Fitting a nanobody to a YdhG-like protein

How does a binder grip helices that offer little more than the methyl groups of alanine, while also accommodating the charged side chains nearby? That is the problem posed by this site on the YdhG-like domain-containing protein of Asanoa ferruginea. Every structure and binding outcome described here is computed rather than measured.

Target sequence: MRSAPSSPRTSEGEIIKDIDEYVTRHLTEPQSSIVGAVRALMAAHAPGAHEVISRGSPAWEGKKMIAIISRSKTHITLAFARGAEFKDPHGLLDGVGKTTRHVKLKTVSDVEDARLVDYVRQAVALDAQ

Starting nanobody: QVQLQESGGGLVQAGGSLRLSCAASGSISGIYVMGWYRQAPGKEREFVATIFRSGRTNYADSVKGRFTISRDNAKNTVYLQMNSLKPEDTAVYYCAVFVGYRGSPGLLKDYWGQGTQVTVSS

Co-folded model of the target and the binder:
Amino acid sequence: MRSAPSSPRTSEGEIIKDIDEYVTRHLTEPQSSIVGAVRALMAAHAPGAHEVISRGSPAWEGKKMIAIISRSKTHITLAFARGAEFKDPHGLLDGVGKTTRHVKLKTVSDVEDARLVDYVRQAVALDAQ
Amino acid sequence: QVQLQESGGGLVQAGGSLRLSCAASGSISGIYVMGWYRQAPGKEREFVATIFRSGRTNYADSVKGRFTISRDNAKNTVYLQMNSLKPEDTAVYYCAVFVGYRGSPGLLKDYWGQGTQVTVSS
């Protein structure tokens, strides 16, 4: 038994275990609704991928990581692990990393953009190779 | 919990039409995406069409221009109008709904119907 509490040692035992918990603990609106919409998008168009928490962030994994979320006060960033390989005639993808590209989602309607559905489908196709 | 009931399948000759319906009941306030998927014998289930709550639609390339997805929000029902049917469209068609955010640990992210057979004869 510890002689005195020096820090919340049980905070490590409360590791975020799933996306529901992540949303409840870390997000408010509109972020919560945006993440909910992304979960539905991924379930509908990436049914072979499963939800995980990767280093504390919501992510989708097929054979390998397909996509991961990060948050800010005003938006949700959805990053595609192999986004640099996407055909992007729409010009929505952002980022300068070697393999990763992302989109910033400020509203639920940003998740319904046809370009985003296309990116999810490309991510799935690449993961299946 | 969300329960789904498909109807409208059947046997039709190539070039014909069918209209599939899927009624959702239960805890439906979080349904963000509704969709149709199909599975032919010995094949993996494949995406056919989805519709967002906003009404925006998405289609598999193999059905674009022939199939139309729509939803009736008052009835919580999604439809698939299938025109110019081909033998390749023969499959069990499944309705699915995808719940976005509910804040409840007991809610599933996706719900599936039992399927309805569509058979297109040549």

Residues are numbered sequentially along each chain, not by an antibody scheme. All mutations are in the nanobody, and each variant is made from and compared with the template, the best design so far.

1. Might arginine in place of Tyr32, with leucine in place of Phe98, make a weaker binder? Yes, a far weaker one, by prediction. In the template, Tyr32 of CDR1 rests on the target's Ala37 and Ala40, while Phe98 of CDR3 covers target Ala40, Ala43 and Ala44. Broad rings plausibly suit such a low, nonpolar surface, but the variant has no reliable bound structure to show which loss matters.

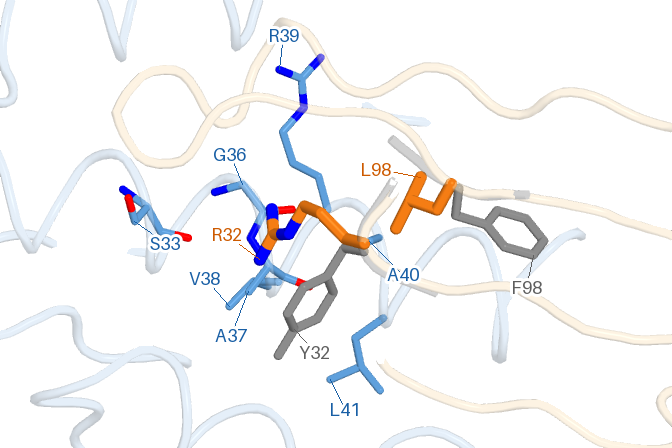
Arginine in place of Tyr32 and leucine in place of Phe98, overlaid on the template's pose, with old side chains gray, new ones orange and target residues, including Ala37 and Ala40, blue. These views use one predicted model apiece and draw its polar contacts as dashes; a bond that most other predictions lack is treated as absent in the text.

2. What is phenylalanine in place of Tyr32, with leucine in place of Phe98, likely to do to binding? Likely diminish it greatly. Position 32 loses only a hydroxyl, yet the nanobody cannot be placed with confidence. Either that hydroxyl or the Phe98 ring over the target's alanines could matter.

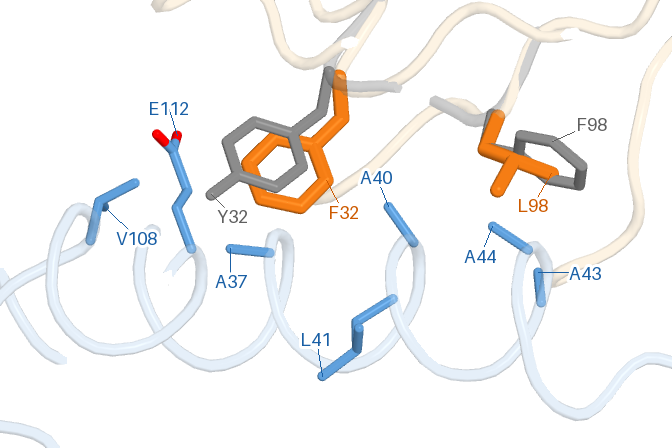
Phenylalanine in place of Tyr32 and leucine in place of Phe98, overlaid on the template's pose near target Ala37, Ala40 and Ala44.

3. Is binding preserved, improved or reduced with phenylalanine in place of Thr50 and tryptophan in place of Asn58? Sharply reduced, the prediction says. In CDR2, Thr50 touches and hydrogen-bonds to the target's His45, and Asn58 lies against target Val117. Phenylalanine cannot make that bond, and the large rings may crowd the interface, though their positions are uncertain.

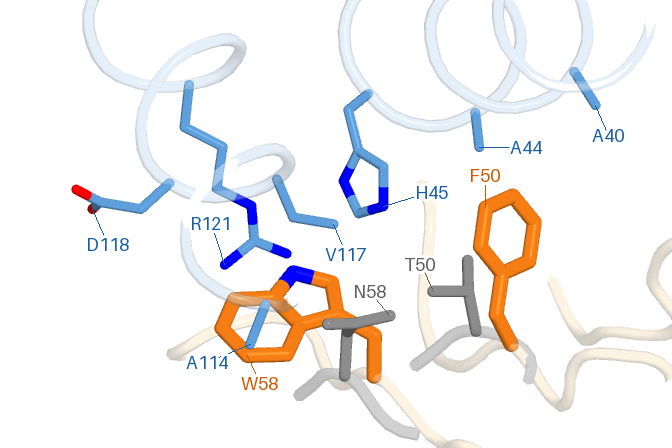
Phenylalanine in place of Thr50 and tryptophan in place of Asn58, near target His45, Val117 and Arg121.

4. Good or bad for binding: histidine in place of both Phe52 and Arg56? Very bad, as modelled. Phe52 of CDR2 leans on the target's Glu112 and Val117, while Arg56 hydrogen-bonds to that glutamate's backbone. No dependable complex emerges, but histidine may be too polar for the first role or too short for the second.

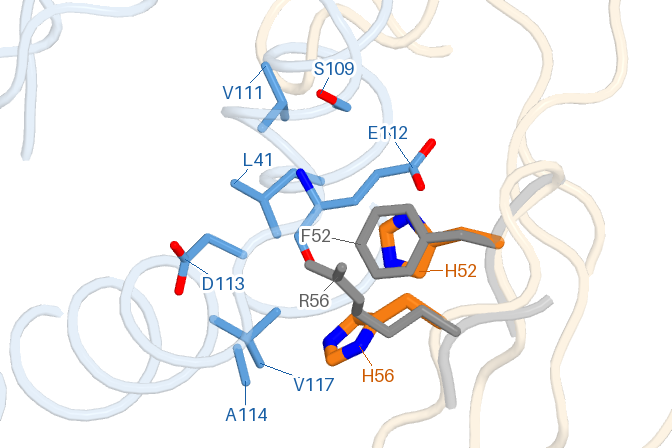
Histidine in place of Phe52 and Arg56, overlaid on the template's pose near target Glu112 and Val117.

5. Is it true that tyrosine in place of Thr50 and leucine in place of Asn58 would leave binding unaffected? No, predicted binding drops steeply. The new contacts are unresolved. Tyrosine keeps a hydroxyl but probably holds it too far out for the target's His45, and leucine's effect beside target Val117 cannot be separated.

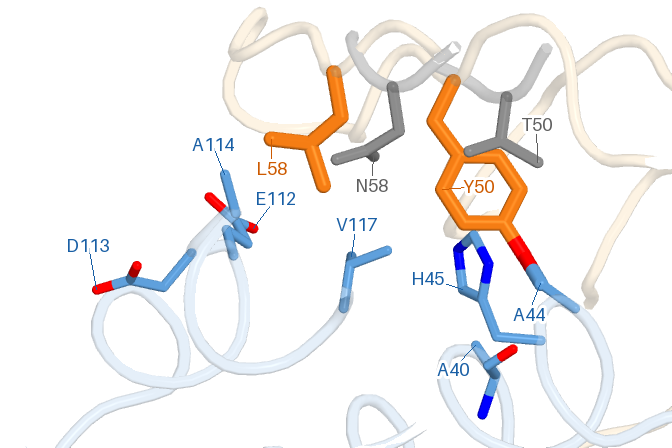
Tyrosine in place of Thr50 and leucine in place of Asn58, near target His45 and Val117.

6. Could you tell me whether proline in place of Phe52, with arginine in place of Tyr101, weakens binding? Yes, it is expected to weaken it severely. Proline removes the ring from the target's Glu112 and Val117 and may distort CDR2. Tyr101 of CDR3 only grazes target Gly36, making it the lesser suspect, although no trustworthy structure confirms this.

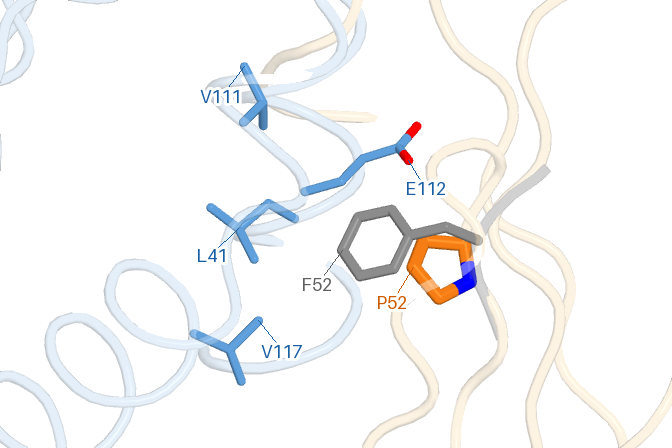
Proline in place of Phe52, overlaid on the template's pose near target Leu41, Glu112 and Val117.

7. What is the likely effect on binding of arginine in place of Tyr32 and methionine in place of Phe98? Likely a large loss. Both rings again leave the target's alanine patch, and the nanobody finds no convincing placement. Flexible methionine may be a poor substitute for a flat ring, and alanines offer arginine no countercharge.

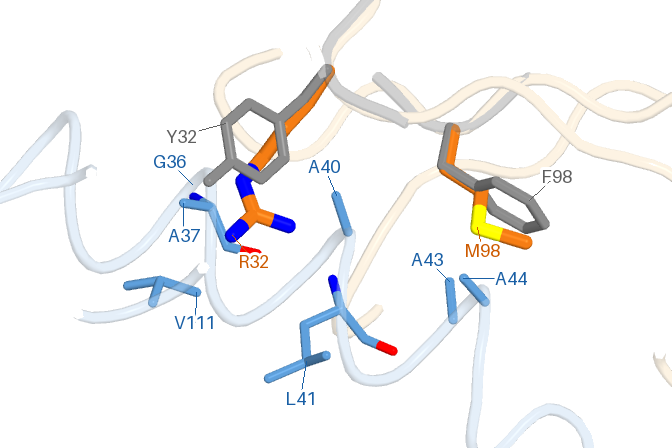
Arginine in place of Tyr32 and methionine in place of Phe98, overlaid on the template's pose near target Ala37, Ala40 and Ala44.

8. Is binding preserved, improved or reduced with arginine in place of Tyr32 and phenylalanine in place of Tyr59? Greatly reduced, by prediction. Phe98 stays this time, and Tyr59 of CDR2 merely brushes the target's Arg121. Suspicion therefore falls on putting a charge beside target Ala37 and Ala40, though the mutations are paired and the bound arrangement is uncertain.

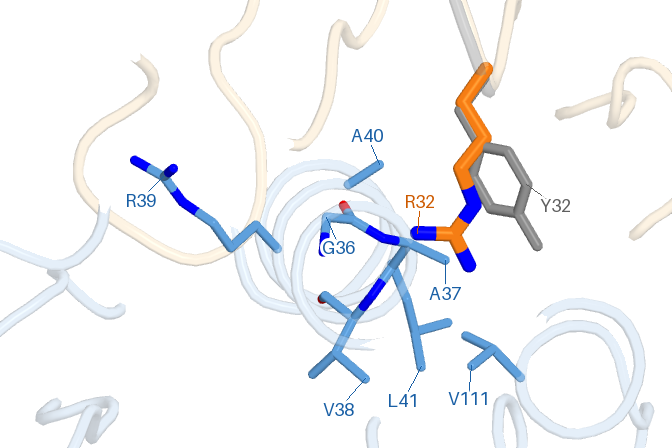
Arginine in place of Tyr32, overlaid on the template's pose near target Ala37 and Ala40.

9. Good or bad for binding: leucine in place of Phe52 and glutamate in place of Ser104? Predicted to be very bad. Leucine still meets the target's Glu112 but misses its Val117, and the nanobody's Ser54 loses its hydrogen bond to that glutamate. Ser104 of CDR3 skims target Asp20, whereas Glu104 makes no lasting contact, perhaps through charge repulsion. Gains elsewhere, including a backbone hydrogen bond from Tyr59 to target Arg121, do not compensate.

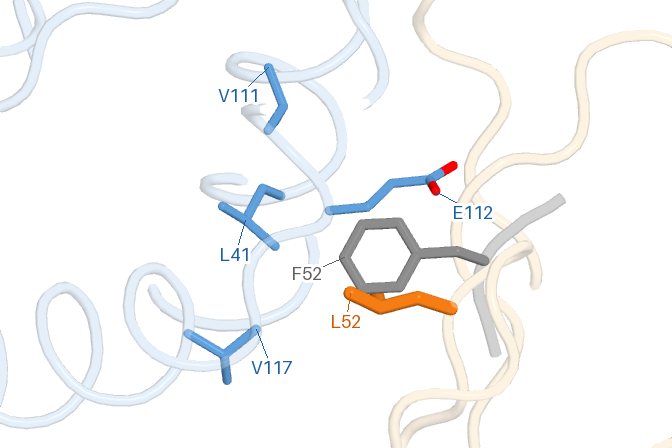
Leucine in place of Phe52, near target Leu41, Glu112 and Val117.

10. Is it true that valine in place of Phe52 and isoleucine in place of Phe98 would leave binding unaffected? No, computed binding falls a long way. These smaller, branched residues yield no reliable complex. Hydrophobicity alone seems insufficient to replace the rings against the target's Val117 and alanine patch together.

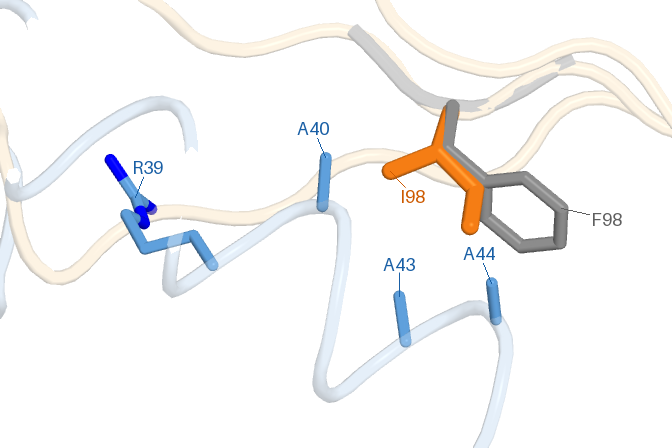
Isoleucine in place of Phe98, overlaid on the template's pose near target Ala40, Ala43 and Ala44.

11. Might isoleucine in place of Thr50, with tryptophan in place of Phe98, make a weaker binder? Yes, much weaker, as modelled. Isoleucine lacks the hydroxyl that bonds to the target's His45, and tryptophan may be too bulky over the alanines. With the placement in doubt, either could be responsible.

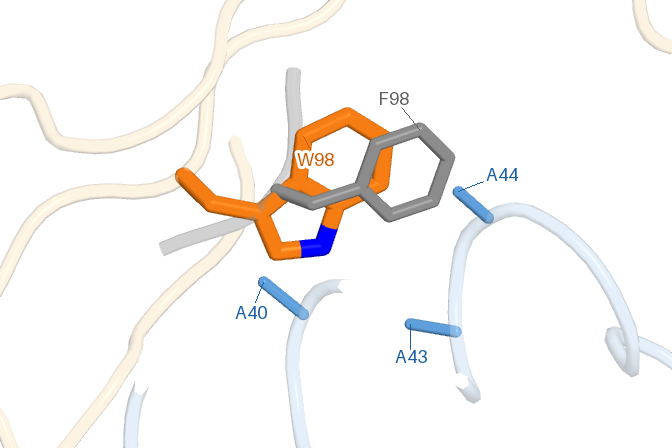
Tryptophan in place of Phe98, near target Ala40, Ala43 and Ala44.

12. What is isoleucine in place of both Val33 and Gly100 likely to do to binding? Likely enhance it. In CDR1, Val33 contacts the target's Ala40, and the longer Ile33 also reaches its Ala44. In CDR3, Gly100 hardly meets target Gly36, Arg39 and Ala40, whereas Ile100 settles against Gly36. Phe98 loses target Ala40, but the added carbon plausibly fills space above the helix's small residues. Neither mutation is tested alone, and both enter the template.

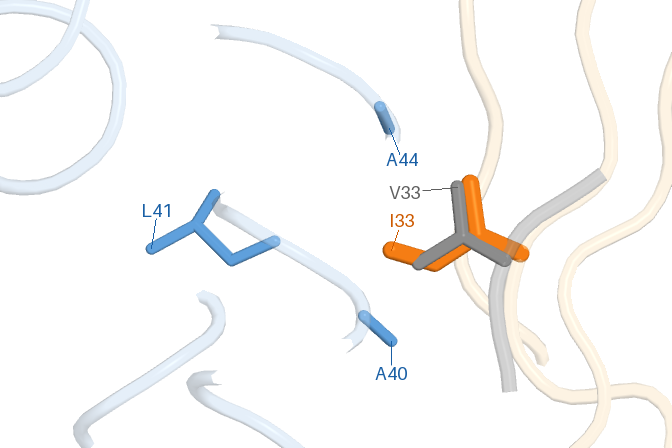
Isoleucine in place of Val33, near target Ala40, Leu41 and Ala44.

13. Is binding preserved, improved or reduced with tyrosine in place of Phe98 and phenylalanine in place of Pro105? Essentially preserved, by prediction. Tyr98 keeps the ring's contacts with the target's Ala43 and Ala44. In CDR3, Phe105 grazes target Val23, as proline does, and also target Glu29. A new hydrogen bond from Arg56 to the backbone of target Ser109 brings no evident net gain, and the template stays unchanged.

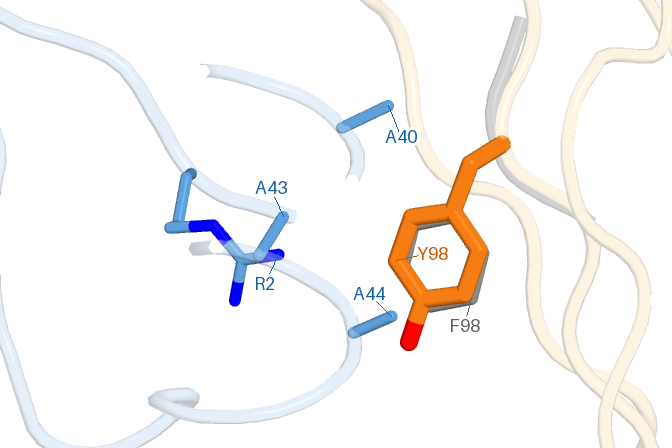
Tyrosine in place of Phe98, near target Ala40, Ala43 and Ala44.

14. Good or bad for binding: alanine in place of Phe52 and tyrosine in place of Pro105? Very bad, in the prediction. The variant's position is unsettled, but a methyl group could hardly span the target's Glu112 and Val117. Position 105, at the fringe near target Val23, has already tolerated a ring, so losing Phe52 is the likelier cause.

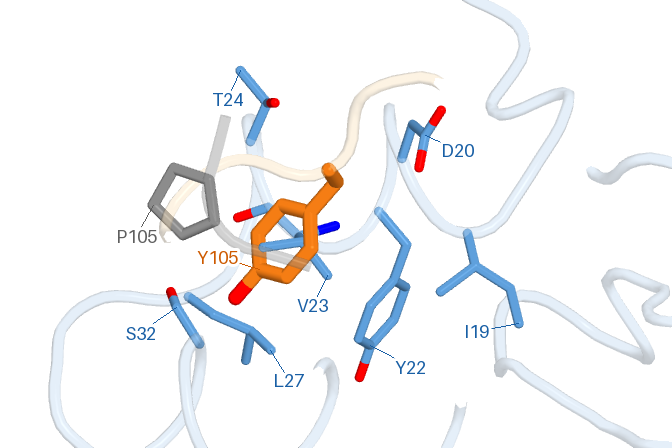
Tyrosine in place of Pro105, overlaid on the template's pose near target Asp20, Val23 and Leu27.

15. Is it true that tyrosine in place of Phe52 and leucine in place of Phe98 would leave binding unaffected? No, modelled binding drops sharply. Tyr52 keeps the target's Glu112 but loses its Val117, and Ile100 leaves target Gly36. Leu98 still contacts target Ala43 and Ala44. The added hydroxyl may fit poorly at position 52, though leucine could contribute too.

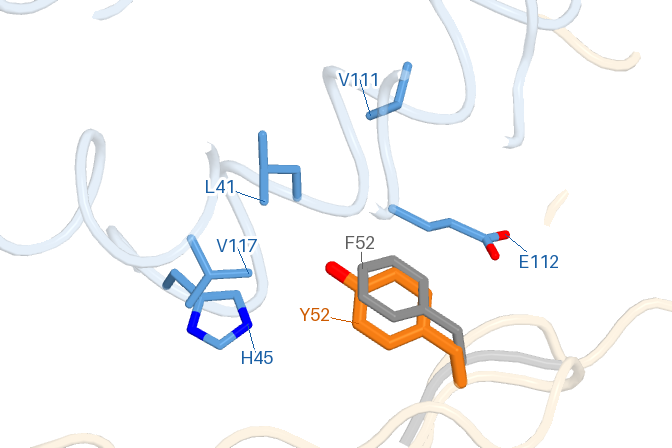
Tyrosine in place of Phe52, near target Leu41, Glu112 and Val117.

16. Could you tell me whether glutamine in place of Thr50, with phenylalanine in place of Leu108, makes a weaker binder? Yes, one predicted to be far weaker. Gln50 retains the hydrogen bond to the target's His45 but not the close packing. In CDR3, Phe108 adds target Ala43 to leucine's contacts with target Arg39 and Ala40. However, Ile33 loses target Ala40 and Ala44, and Phe52 loses target Val117, suggesting that extra bulk props the surfaces apart.

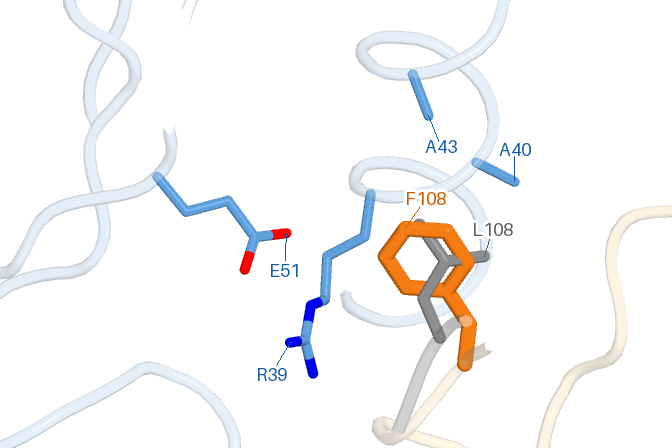
Phenylalanine in place of Leu108, near target Arg39, Ala40 and Ala43.

17. What is threonine in place of Met34, with lysine in place of Arg56, likely to do to binding? Likely enhance it. In the current template, Arg56 only skirts the target's Glu112, Asp113 and Ala114. Lys56 hydrogen-bonds to that glutamate's backbone, restoring a link seen in the starting design. Neither residue at CDR1 position 34 steadily contacts the target, so contacts cannot explain any part it plays. Both mutations are kept.

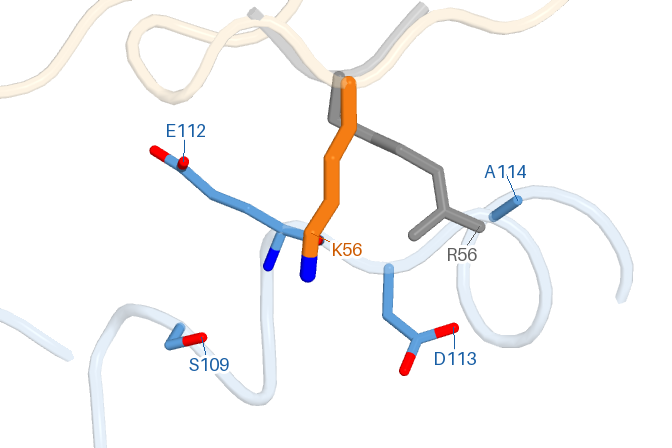
Lysine in place of Arg56, near target Glu112, Asp113 and Ala114.

The best design overall is variant 17, which carries Ile33, Thr34, Lys56 and Ile100. It is predicted to bind far better than the starting nanobody, with a confidently modelled interface.

Final nanobody: QVQLQESGGGLVQAGGSLRLSCAASGSISGIYITGWYRQAPGKEREFVATIFRSGKTNYADSVKGRFTISRDNAKNTVYLQMNSLKPEDTAVYYCAVFVIYRGSPGLLKDYWGQGTQVTVSS

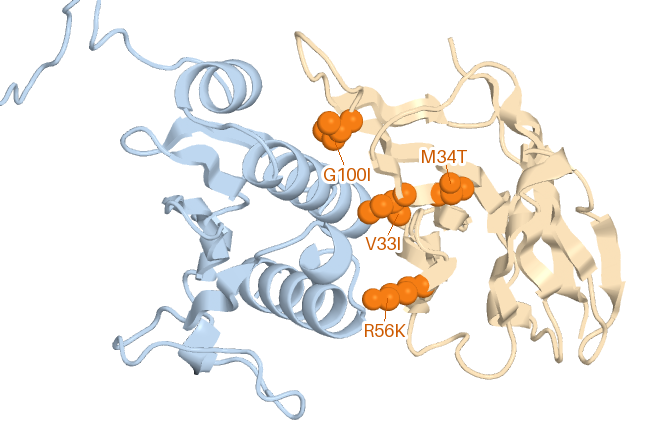
The whole final complex, with the target pale blue, the nanobody pale orange and side chains that differ from the start as orange spheres.

What, then, does this target want from a binder? The predictions favor closely fitted nonpolar cover for its alanine-rich helix. The nanobody's Ile33 lies on target Ala40, Leu41 and Ala44, Ile100 on target Gly36 and Arg39, and Ile31 on target Ser33 and Ala37. Phenylalanine at position 98 covers target Ala43 and Ala44, and tyrosine appears acceptable there. Phe52 bridges target Leu41, Glu112 and Val117, and every variant replacing it fares far worse, though always alongside another mutation.

The predictions also favor well-placed polar groups: compact Thr50 for target His45, and Ser54 and Lys56 for target Glu112. The framework's Tyr37 hydrogen-bonds to the backbone of target Ala44, and the nanobody's Gly106 backbone to target Arg39. As far as paired mutations can show, the changes to avoid are enlarging position 50, replacing Phe52 or Tyr32, and giving up the ring at position 98. Added bulk seems to pay where it fills a gap, and to cost where it disturbs existing contacts.